# Shaping an antibody against a tetratricopeptide repeat protein

A histidine sits on a helix in the middle of this binding site, with lysines beside it and glutamates farther out. It belongs to our target, a tetratricopeptide repeat protein from Fusobacterium, whose sequence here may be a single domain. The binder is an antibody Fv. Nobody has measured binding: every structure and outcome we discuss is a computer prediction.

Target sequence: MENYSLAANYEKTGDYENAAKYYHKVITEENRRDTWIYKKAGAAFKKTRRYAEALDCYKKAKEFNGKSSSKEIDAEIAWLERKIK

Starting heavy and light chains: VH: EVQLQESGPSLVKPSQTLSLTCSVTGDSVTSGPWSWIRKFPGNKLEYMGYISSSGSTNYHPSLKSRISITRDTSKNQYYLQLNSVTTEDTATYYCASQSKYVWGAGTTVTVSS VL: DIVLTQSPATLSVTPGDSVSLSCRASQSISFFLHWYQQKSHESPRLLIKYADELQSGIPSRFSGSGSGTDFTLSINSVETEDFGMYFCQQVFPYPFTFGGGTKLEIK

Modelled complex:
């Protein structure tokens, strides 16, 4: 929970590089993997123009969304794939 | 405390399938990503792939056609299968926890006729 | 794939010397770099995570710095137990990659 709070605070203050780092720690060190965390990490990577990293996060967010569809997640993936091409 | 131990053959003939087992203690094999990494003669390391908590896998692109990573939750083990080996696959093979940064001691596999 | 170039390949030093090991990435990887130590016949041991975070249980003579493409592992006053191989690892995005290693050896 400390890492999530740090990430959220960095995101709120516009430090998206640190936001992405601490969201990555939530995923990897705390082994918390869900649609919400991957969307937050993806948005932070996108803000820092790390599009390959953002794309990986949104694809993971879609995977954890299960059979549910999300127009937001699909749109982000499509945008990022075009940007990387 | 998480501990990992590799087991399997030390010698495999070319064109055969290399099969290795990682036994996990102190954690569940379903709790996080579990990796296979190998070190070639000359100390070059290659991250081969991992199996996630959901059971989905990610493989190094150069190995995609011949690698398989699987698990058995009842034995708390996960496995590497590498098909059609050549002498270039001679290496020390490690299993590792991605989330805990813990590696097994490694097992050396020689591919030779 | 992101290529990590470690230099020097071999570093010969006397115990008590302070040293720096370099890892350079072929493109920016922000802070997503870890440093491992591997001594003969042992598993790799994590020293530094996310470029500059000292792992619990690692002596404070080890430190890391850098971001983006240029990273440094520093050892202040090398001790005899420090001789061995040092690897950097890029940990985001996939595929994860390793540097070629630096051998720290006694002079």
């Amino acid at each position: 929970m400390e890492n999530y709070s740090l990430a959220a605070n960095y995101e709120k203050t516009g430090d998206y590089e640190n936001a992405a780092k601490y969201y990555h720690k939530v995923i990897t060190e705390e082994n918390r993997r869900d649609t919400w965390i991957y969307k937050k990490a993806g948005a932070a990577f996108k803000k820092t123009r790390r599009y390959a990293e953002a794309l990986d996060c949104y694809k993971k967010a879609k995977e954890f969304n299960g059979k549910s569809s999300s127009k937001e997640i699909d749109a982000e993936i499509a945008w990022l794939e075009r940007k990387i091409k | 405390e998480v501990q990992l131990q590799e087991s399997g053959p030390s010698l495999v003939k070319p064109s055969q399938t290399l099969s290795l087992t990682c036994s996990v203690t102190g954690d569940s094999v379903t709790s996080g990503p579990w990796s296979w990494i190998r070190k070639f003669p000359g100390n070059k390391l290659e991250y081969m792939g991992y199996i996630s908590s959901s059971g989905s896998t990610n493989y190094h692109p150069s190995l995609k056609s011949r690698i398989s990573i699987t698990r058995d939750t009842s034995k708390n083990q996960y496995y590497l299968q590498l098909n059609s080996v050549t002498t270039e696959d001679t290496a020390t093979y490690y299993c590792a926890s991605q989330s805990k940064y813990v590696w097994g001691a490694g097992t050396t596999v020689t591919v030779s006729s | 794939d992101i290529v990590l170039t470690q230099s020097p390949a071999t570093l010969s030093v006397t115990p008590g010397d302070s040293v720096s090991l370099s890892c350079r990435a072929s493109q920016s990887i922000s802070f997503f770099l870890h440093w491992y130590q591997q001594k003969s016949h042992e598993s790799p041991r994590l020293l530094i995570k996310y470029a500059d975070e000292l792992q619990s249980g690692i002596p404070s003579r080890f430190s890391g710095s850098g971001s983006g493409t240029d990273f440094t592992l520093s050892i202040n006053s090398v001790e005899t137990e420090d001789f061995g191989m040092y690897f950097c690892q890029q940990v985001f995005p996939y595929p994860f990659t390793f540097g070629g290693g630096t051998k720290l050896e006694i002079k």

Residues are numbered sequentially along each chain, not by an antibody scheme. That histidine is target His24, and at the start light Phe32, Tyr50 and Phe92 gather around it. The heavy chain reaches target Glu29, Asn31, Arg33 and Glu63. We compare each design with the parent sequence, meaning the best one up to that point.

## 1. Heavy Ser31Asn

Assume heavy Ser31Asn were introduced in CDR-H1. Is binding predicted to drop? No, it is predicted to stay about level. Serine makes a backbone hydrogen bond with target Asn31, and asparagine keeps it. A bond through the backbone can survive a new side chain, which probably explains the tie. Serine stays.

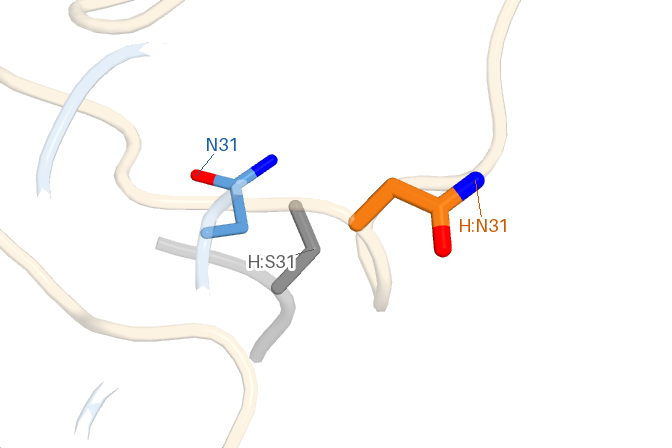
Heavy Ser31Asn beside target Asn31, with the old side chain gray, the new one orange and target residues blue. These views use one predicted model apiece and draw its polar contacts as dashes; the text counts only contacts that most of the models share.

## 2. Light Phe31Trp

Would I regret ordering light Phe31Trp, in CDR-L1? Probably, since predicted binding gets worse. Phenylalanine rests against target Glu17 and Lys21. Tryptophan keeps those contacts, reaches target Ala20 and adds a hydrogen bond to Glu17. Extra contacts evidently guarantee nothing, and the larger rigid ring may be awkward to fit against this helix.

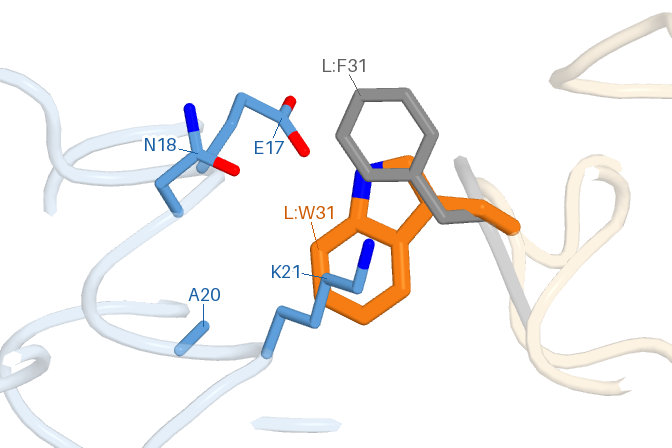
Light Phe31Trp with target Glu17, Asn18, Ala20 and Lys21.

## 3. Heavy Ser54Tyr

Does heavy Ser54Tyr, in CDR-H2, improve predicted binding, or is it a liability? It is a liability. The serine has no consistent contact with the target, and with tyrosine the complex can no longer be placed reliably. There may be too little room for a ring here, though no lost contact tells us so.

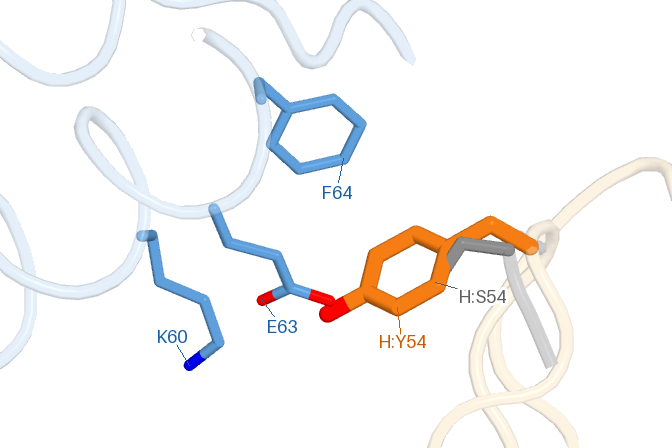
Heavy Ser54Tyr laid onto the earlier design's pose, with target Lys60, Glu63 and Phe64.

## 4. Heavy Tyr101Lys

Suppose we make heavy Tyr101Lys in CDR-H3. Is binding predicted to drop? Yes, and steeply. Tyrosine both lies against target Glu29 and hydrogen-bonds to it, while the lysine design has no dependable binding geometry. Lysine opposite glutamate looks attractive on paper, but a flexible charged chain apparently cannot replace a ring that holds its hydroxyl in position.

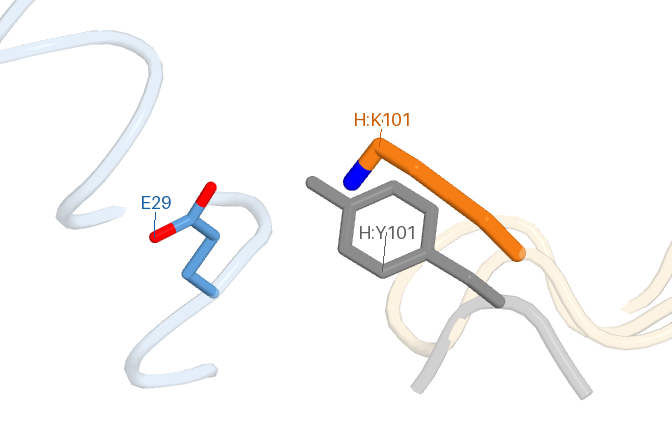
Heavy Tyr101Lys with target Glu29.

## 5. Light Phe31Met

Is light Phe31Met, in CDR-L1, an order I would regret? No, it improves predicted binding. Methionine touches target Glu17 and Lys21, just as phenylalanine does, so the partners alone do not explain the gain. Both target residues have nonpolar stems beneath their charged tips, and a flexible, greasy side chain may settle against these more easily than a ring. Light Met31 joins the parent sequence.

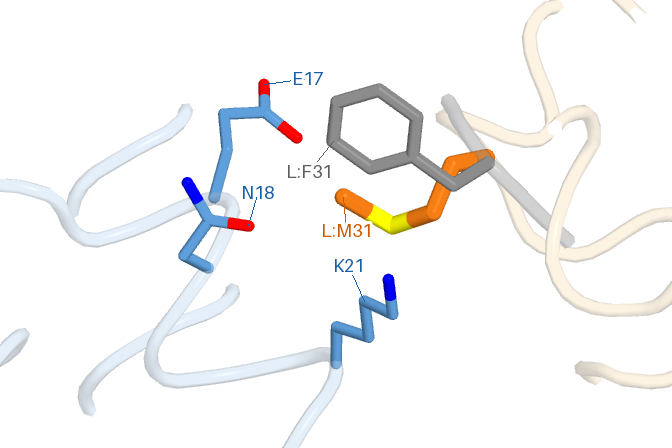
Light Phe31Met with target Glu17, Asn18 and Lys21.

## 6. Light Tyr50Glu

Is light Tyr50Glu, in CDR-L2, a help to predicted binding or a liability? It is a severe liability. Tyrosine lies across target Lys21, His24 and Lys25, and hydrogen-bonds to target His24 and Thr28. With glutamate, no convincing arrangement of the complex emerges. Although the lysines might welcome an acid, its charge seems a poor exchange for the broad face and hydroxyl of tyrosine.

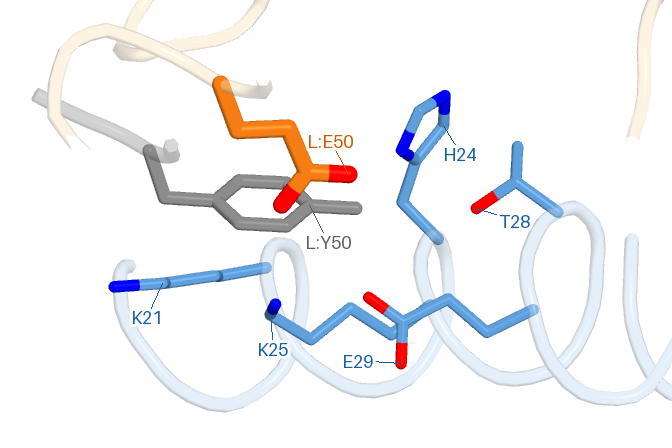
Light Tyr50Glu with target Lys21, His24, Lys25, Thr28 and Glu29.

## 7. Light Phe32Tyr

Say we introduce light Phe32Tyr in CDR-L1. Is binding expected to fall? Yes, it is predicted to fall. Phenylalanine nestles against target Lys21, His24 and Phe45. Tyrosine keeps the packing with His24 and Phe45, loses it with Lys21, and hydrogen-bonds to the backbone of target Ala20 and Lys21. Burying a hydroxyl costs it its contact with water, and the new bonds may not repay that cost.

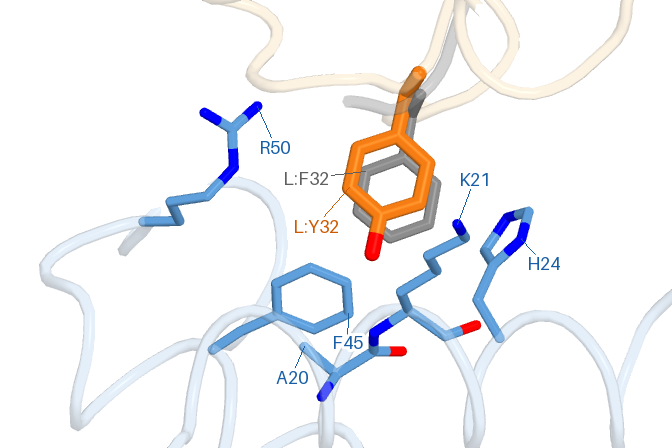
Light Phe32Tyr with target Ala20, Lys21, His24, Phe45 and Arg50.

## 8. Light Met31Asp

Would I be sorry to have ordered light Met31Asp, in CDR-L1? Very likely, as predicted binding gets much worse. Aspartate forms a salt bridge with target Lys21, and a like-charge encounter between light Lys49 and target Lys25 disappears. Both sound helpful, but methionine's packing against target Glu17 and Lys21 is gone. Taken with phenylalanine and tryptophan, this suggests that the position wants nonpolar surface without too much bulk.

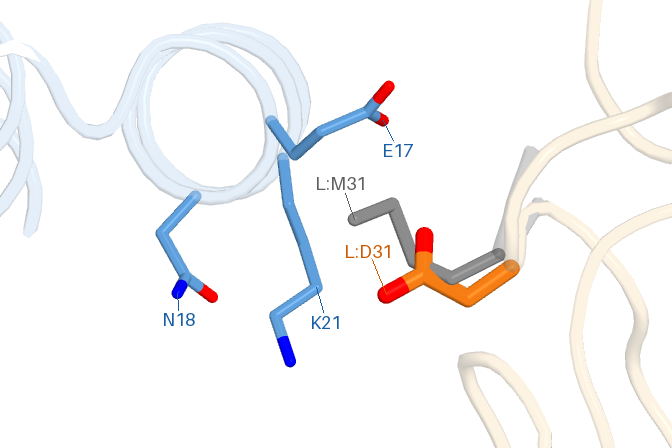
Light Met31Asp with target Glu17, Asn18 and Lys21.

## 9. Light Ser30Asp

Does light Ser30Asp, in CDR-L1, strengthen modelled binding, or count against it? It counts against it. Serine hydrogen-bonds to target Glu17 and leans on target Arg50. Aspartate stays against Arg50 and forms a salt bridge with it, while light Ser28 gains a backbone hydrogen bond to the same arginine. However, the bond to Glu17 gives way to two negative charges close together, which plausibly outweighs the gains.

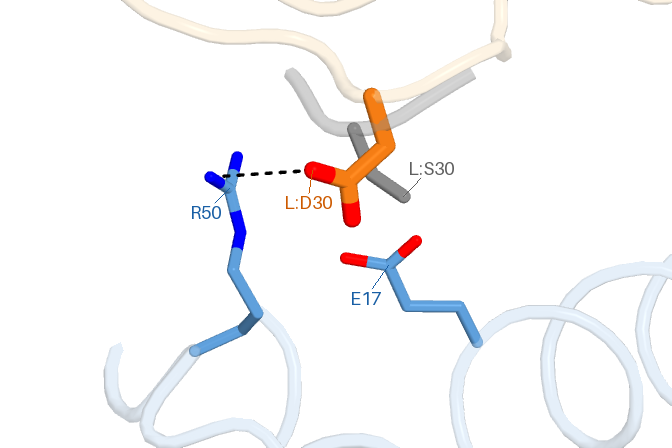
Light Ser30Asp with target Glu17 and Arg50.

## 10. Heavy Pro33Ala

Assume heavy Pro33Ala were introduced in CDR-H1. Is binding predicted to drop? No, it is predicted to rise substantially. Proline presses against target Arg33, whereas alanine only grazes target Asn31 and Arg33. Heavy Ser31 also loses its backbone hydrogen bond to target Asn31.

These thinner contacts do not account for the gain. Removing proline's ring may relax the antibody loop or leave more room for the arginine, but that is conjecture. Heavy Ala33 joins light Met31 in the parent sequence.

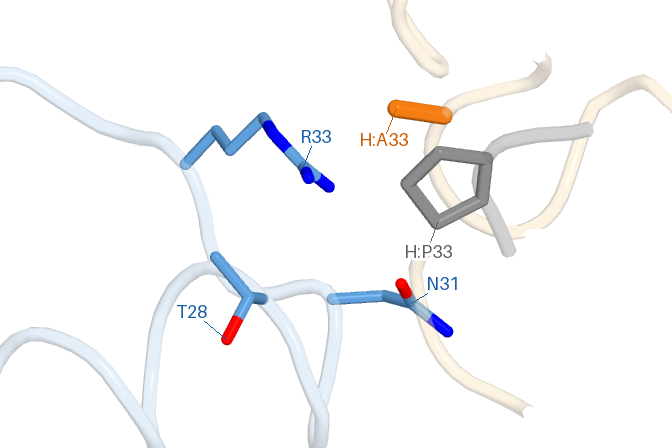
Heavy Pro33Ala with target Thr28, Asn31 and Arg33.

## 11. Light Phe32Tyr with heavy Ala33 in place

Would I regret ordering light Phe32Tyr on this new parent sequence? Probably, because predicted binding again gets worse. Tyrosine once more hydrogen-bonds to the backbone of target Ala20 and Lys21, and this time it preserves phenylalanine's packing with target Lys21, His24 and Phe45. Lost packing therefore cannot explain both results, and the added hydroxyl is the likelier cause.

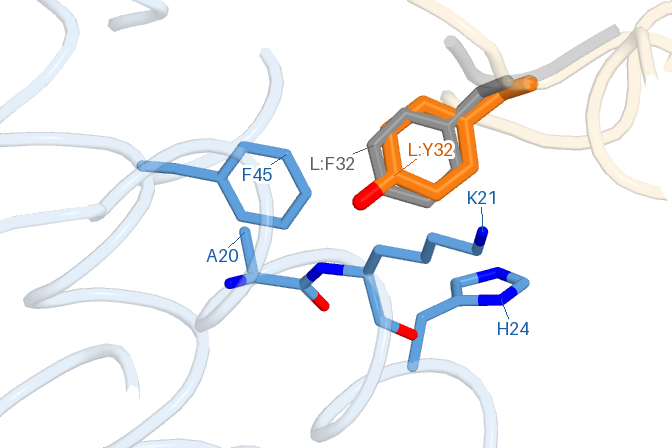
Light Phe32Tyr with target Ala20, Lys21, His24 and Phe45.

## 12. Light Pro93Thr

Does light Pro93Thr, in CDR-L3, improve predicted binding, or is it a liability? It is a major liability. Proline sits against target Glu53, and with threonine the position of the antibody becomes uncertain. The proline may also hold the loop in shape for its neighbour, light Phe92, which touches target His24, Phe45, Glu53, Asp56 and Cys57. Compare heavy Pro33: each proline has to be judged in its own setting.

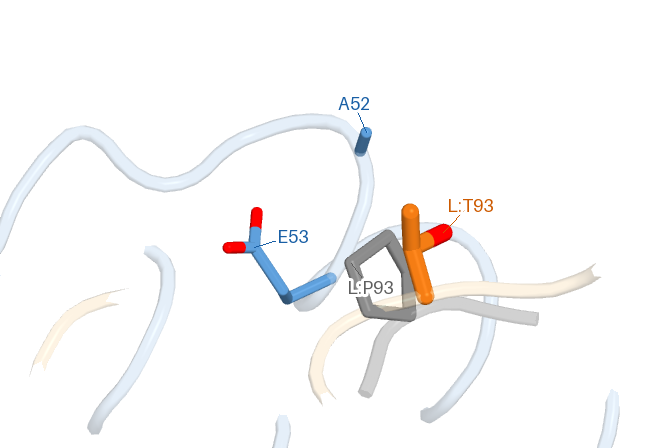
Light Pro93Thr laid onto the earlier design's pose, with target Ala52 and Glu53.

## 13. Light Phe32Ser

Imagine light Phe32Ser in CDR-L1. Is binding predicted to weaken? Yes, by a wide margin. The ring that meets target Lys21, His24 and Phe45 is removed, and the prediction settles on no trustworthy complex. Serine is presumably too small and polar to fill that space. Together with the tyrosine designs, this points to a preference for a plain nonpolar ring.

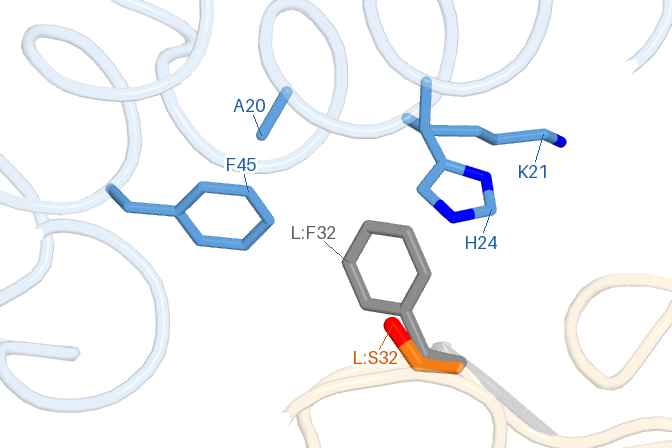
Light Phe32Ser laid onto the earlier design's pose, with target Ala20, Lys21, His24 and Phe45.

## 14. Heavy Ser54Thr

Is heavy Ser54Thr, in CDR-H2, something I would regret ordering? Not really, as predicted binding is about the same. In the present parent sequence the serine just brushes target Phe64, and threonine does likewise. This edge of the interface seems to tolerate an extra methyl group, though it did not take tyrosine's ring. Serine stays.

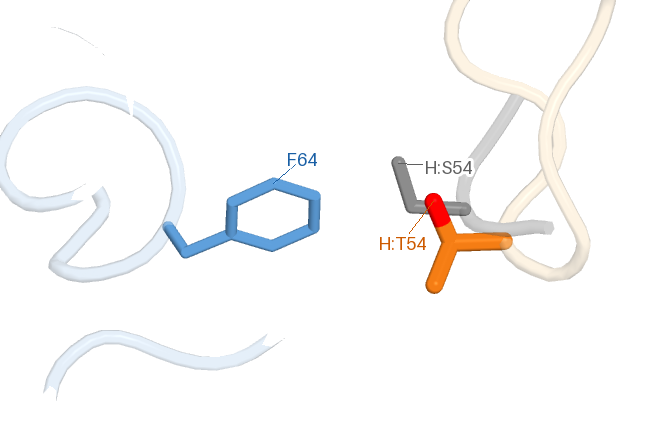
Heavy Ser54Thr with target Phe64.

## 15. Light Phe96Leu

Does light Phe96Leu, in CDR-L3, help predicted binding or harm it? It helps. Neither phenylalanine nor leucine keeps up any contact with the target, so the interface offers no direct explanation. This end of CDR-L3 commonly lies where the heavy and light chains meet, and a smaller hydrophobic residue might adjust how the loops sit. Light Leu96 is carried into the parent sequence.

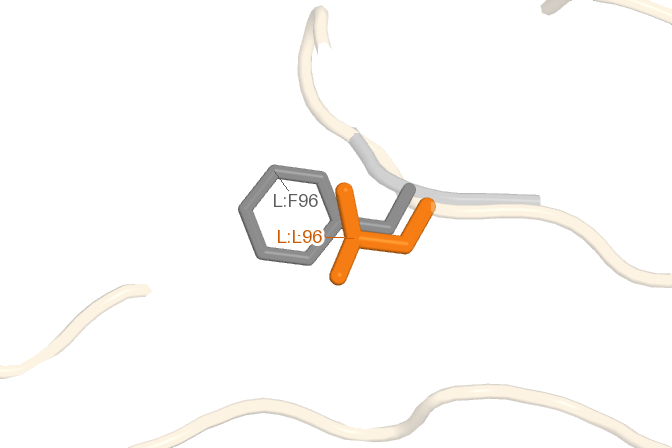
Light Phe96Leu, with no target residue close enough to be drawn.

## 16. Heavy Ser56Trp

Suppose heavy Ser56Trp were made in CDR-H2. Is binding predicted to drop? Yes, it is. The serine, which hydrogen-bonded to target Glu63 at the start, by now only skims it. Tryptophan lies against target Glu63 and Phe64, and heavy Ser31 regains its backbone hydrogen bond to target Asn31. Nothing in these added contacts explains the decline, though the bulky ring might disturb the fit elsewhere.

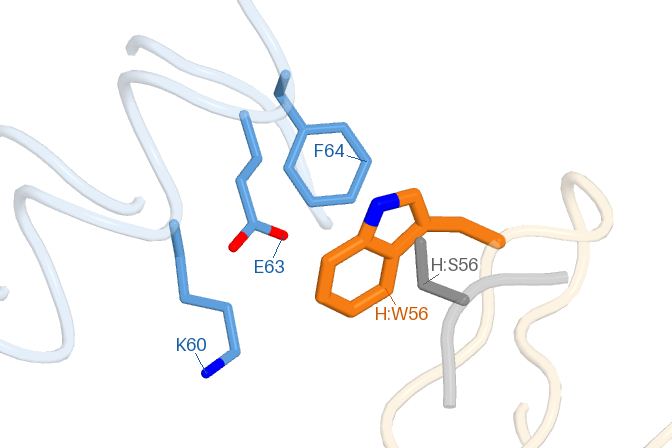
Heavy Ser56Trp with target Lys60, Glu63 and Phe64.

## 17. Light Glu53Tyr

Would ordering light Glu53Tyr, in CDR-L2, be cause for regret? Most likely, for predicted binding is far worse. The glutamate forms salt bridges with target Lys21 and Lys25. Tyrosine has no negative charge to offer them, and the design yields no reliable docking. Here the charge itself appears to matter, with an acid well placed to meet both lysine tips.

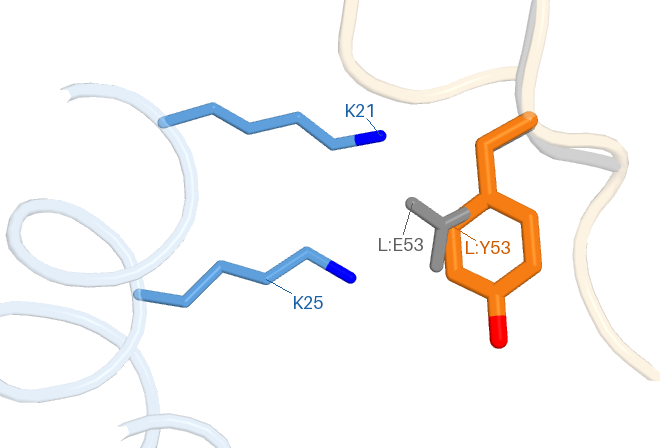
Light Glu53Tyr laid onto the earlier design's pose, with target Lys21 and Lys25.

## 18. Heavy Ser52Gly

Does heavy Ser52Gly, in CDR-H2, improve predicted binding, or is it a liability? Neither, it is roughly neutral. Serine makes only glancing contact with target Arg33, and glycine has no lasting contact at all. The side chain seems to contribute little, and the parent sequence keeps its serine.

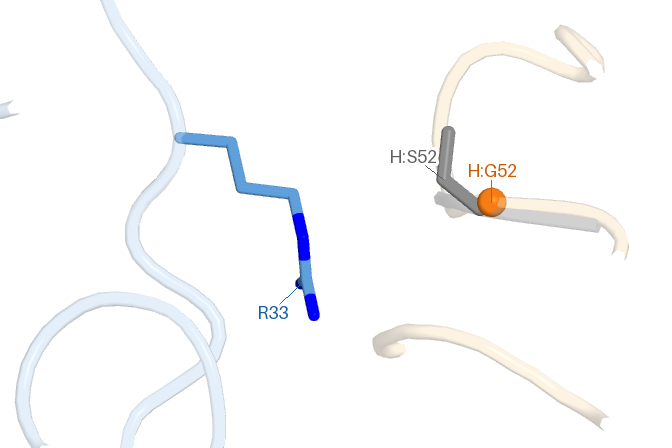
Heavy Ser52Gly with target Arg33.

## What this target wants from a binder

The best design carries light Phe31Met, heavy Pro33Ala and light Phe96Leu. It is predicted to bind far better than the starting antibody, and its interface is modelled with confidence.

Final heavy and light chains: VH: EVQLQESGPSLVKPSQTLSLTCSVTGDSVTSGAWSWIRKFPGNKLEYMGYISSSGSTNYHPSLKSRISITRDTSKNQYYLQLNSVTTEDTATYYCASQSKYVWGAGTTVTVSS VL: DIVLTQSPATLSVTPGDSVSLSCRASQSISMFLHWYQQKSHESPRLLIKYADELQSGIPSRFSGSGSGTDFTLSINSVETEDFGMYFCQQVFPYPLTFGGGTKLEIK

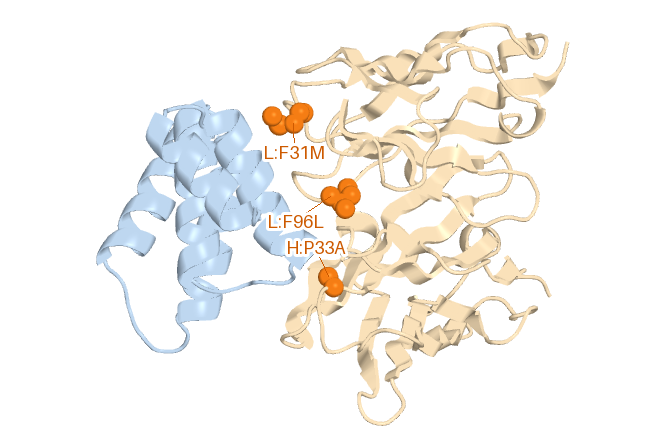
The whole final complex, with the target pale blue, the binder pale orange and the side chains that differ from the start as orange spheres.

The predictions favor aromatic side chains around target His24: a plain phenylalanine at light 32, reaching target Phe45, and a tyrosine at light 50, spanning target Lys21 and Lys25. Light Phe92 completes this group, though it was never varied, and its neighbour light 93 does better as proline. Against target Glu17 and Lys21, flexible, nonpolar methionine is the best residue tried at light 31.

Around that core, the predictions favor glutamate at light 53 for the target's lysines, neutral serine at light 30 near target Glu17 and Arg50, and tyrosine at heavy 101 for target Glu29. In the final model, light Lys49 and heavy Ser99 also meet Glu29, and heavy Gln98 touches target Thr28 and hydrogen-bonds to target Arg33. Alanine at heavy 33 and leucine at light 96 are preferred, for reasons the contacts leave open.

The predictions argue against large rings at heavy 54 and 56, tryptophan at light 31 and a hydroxyl at light 32. Above all, they argue against trading a well-packed side chain for a charge merely because the opposite charge lies nearby.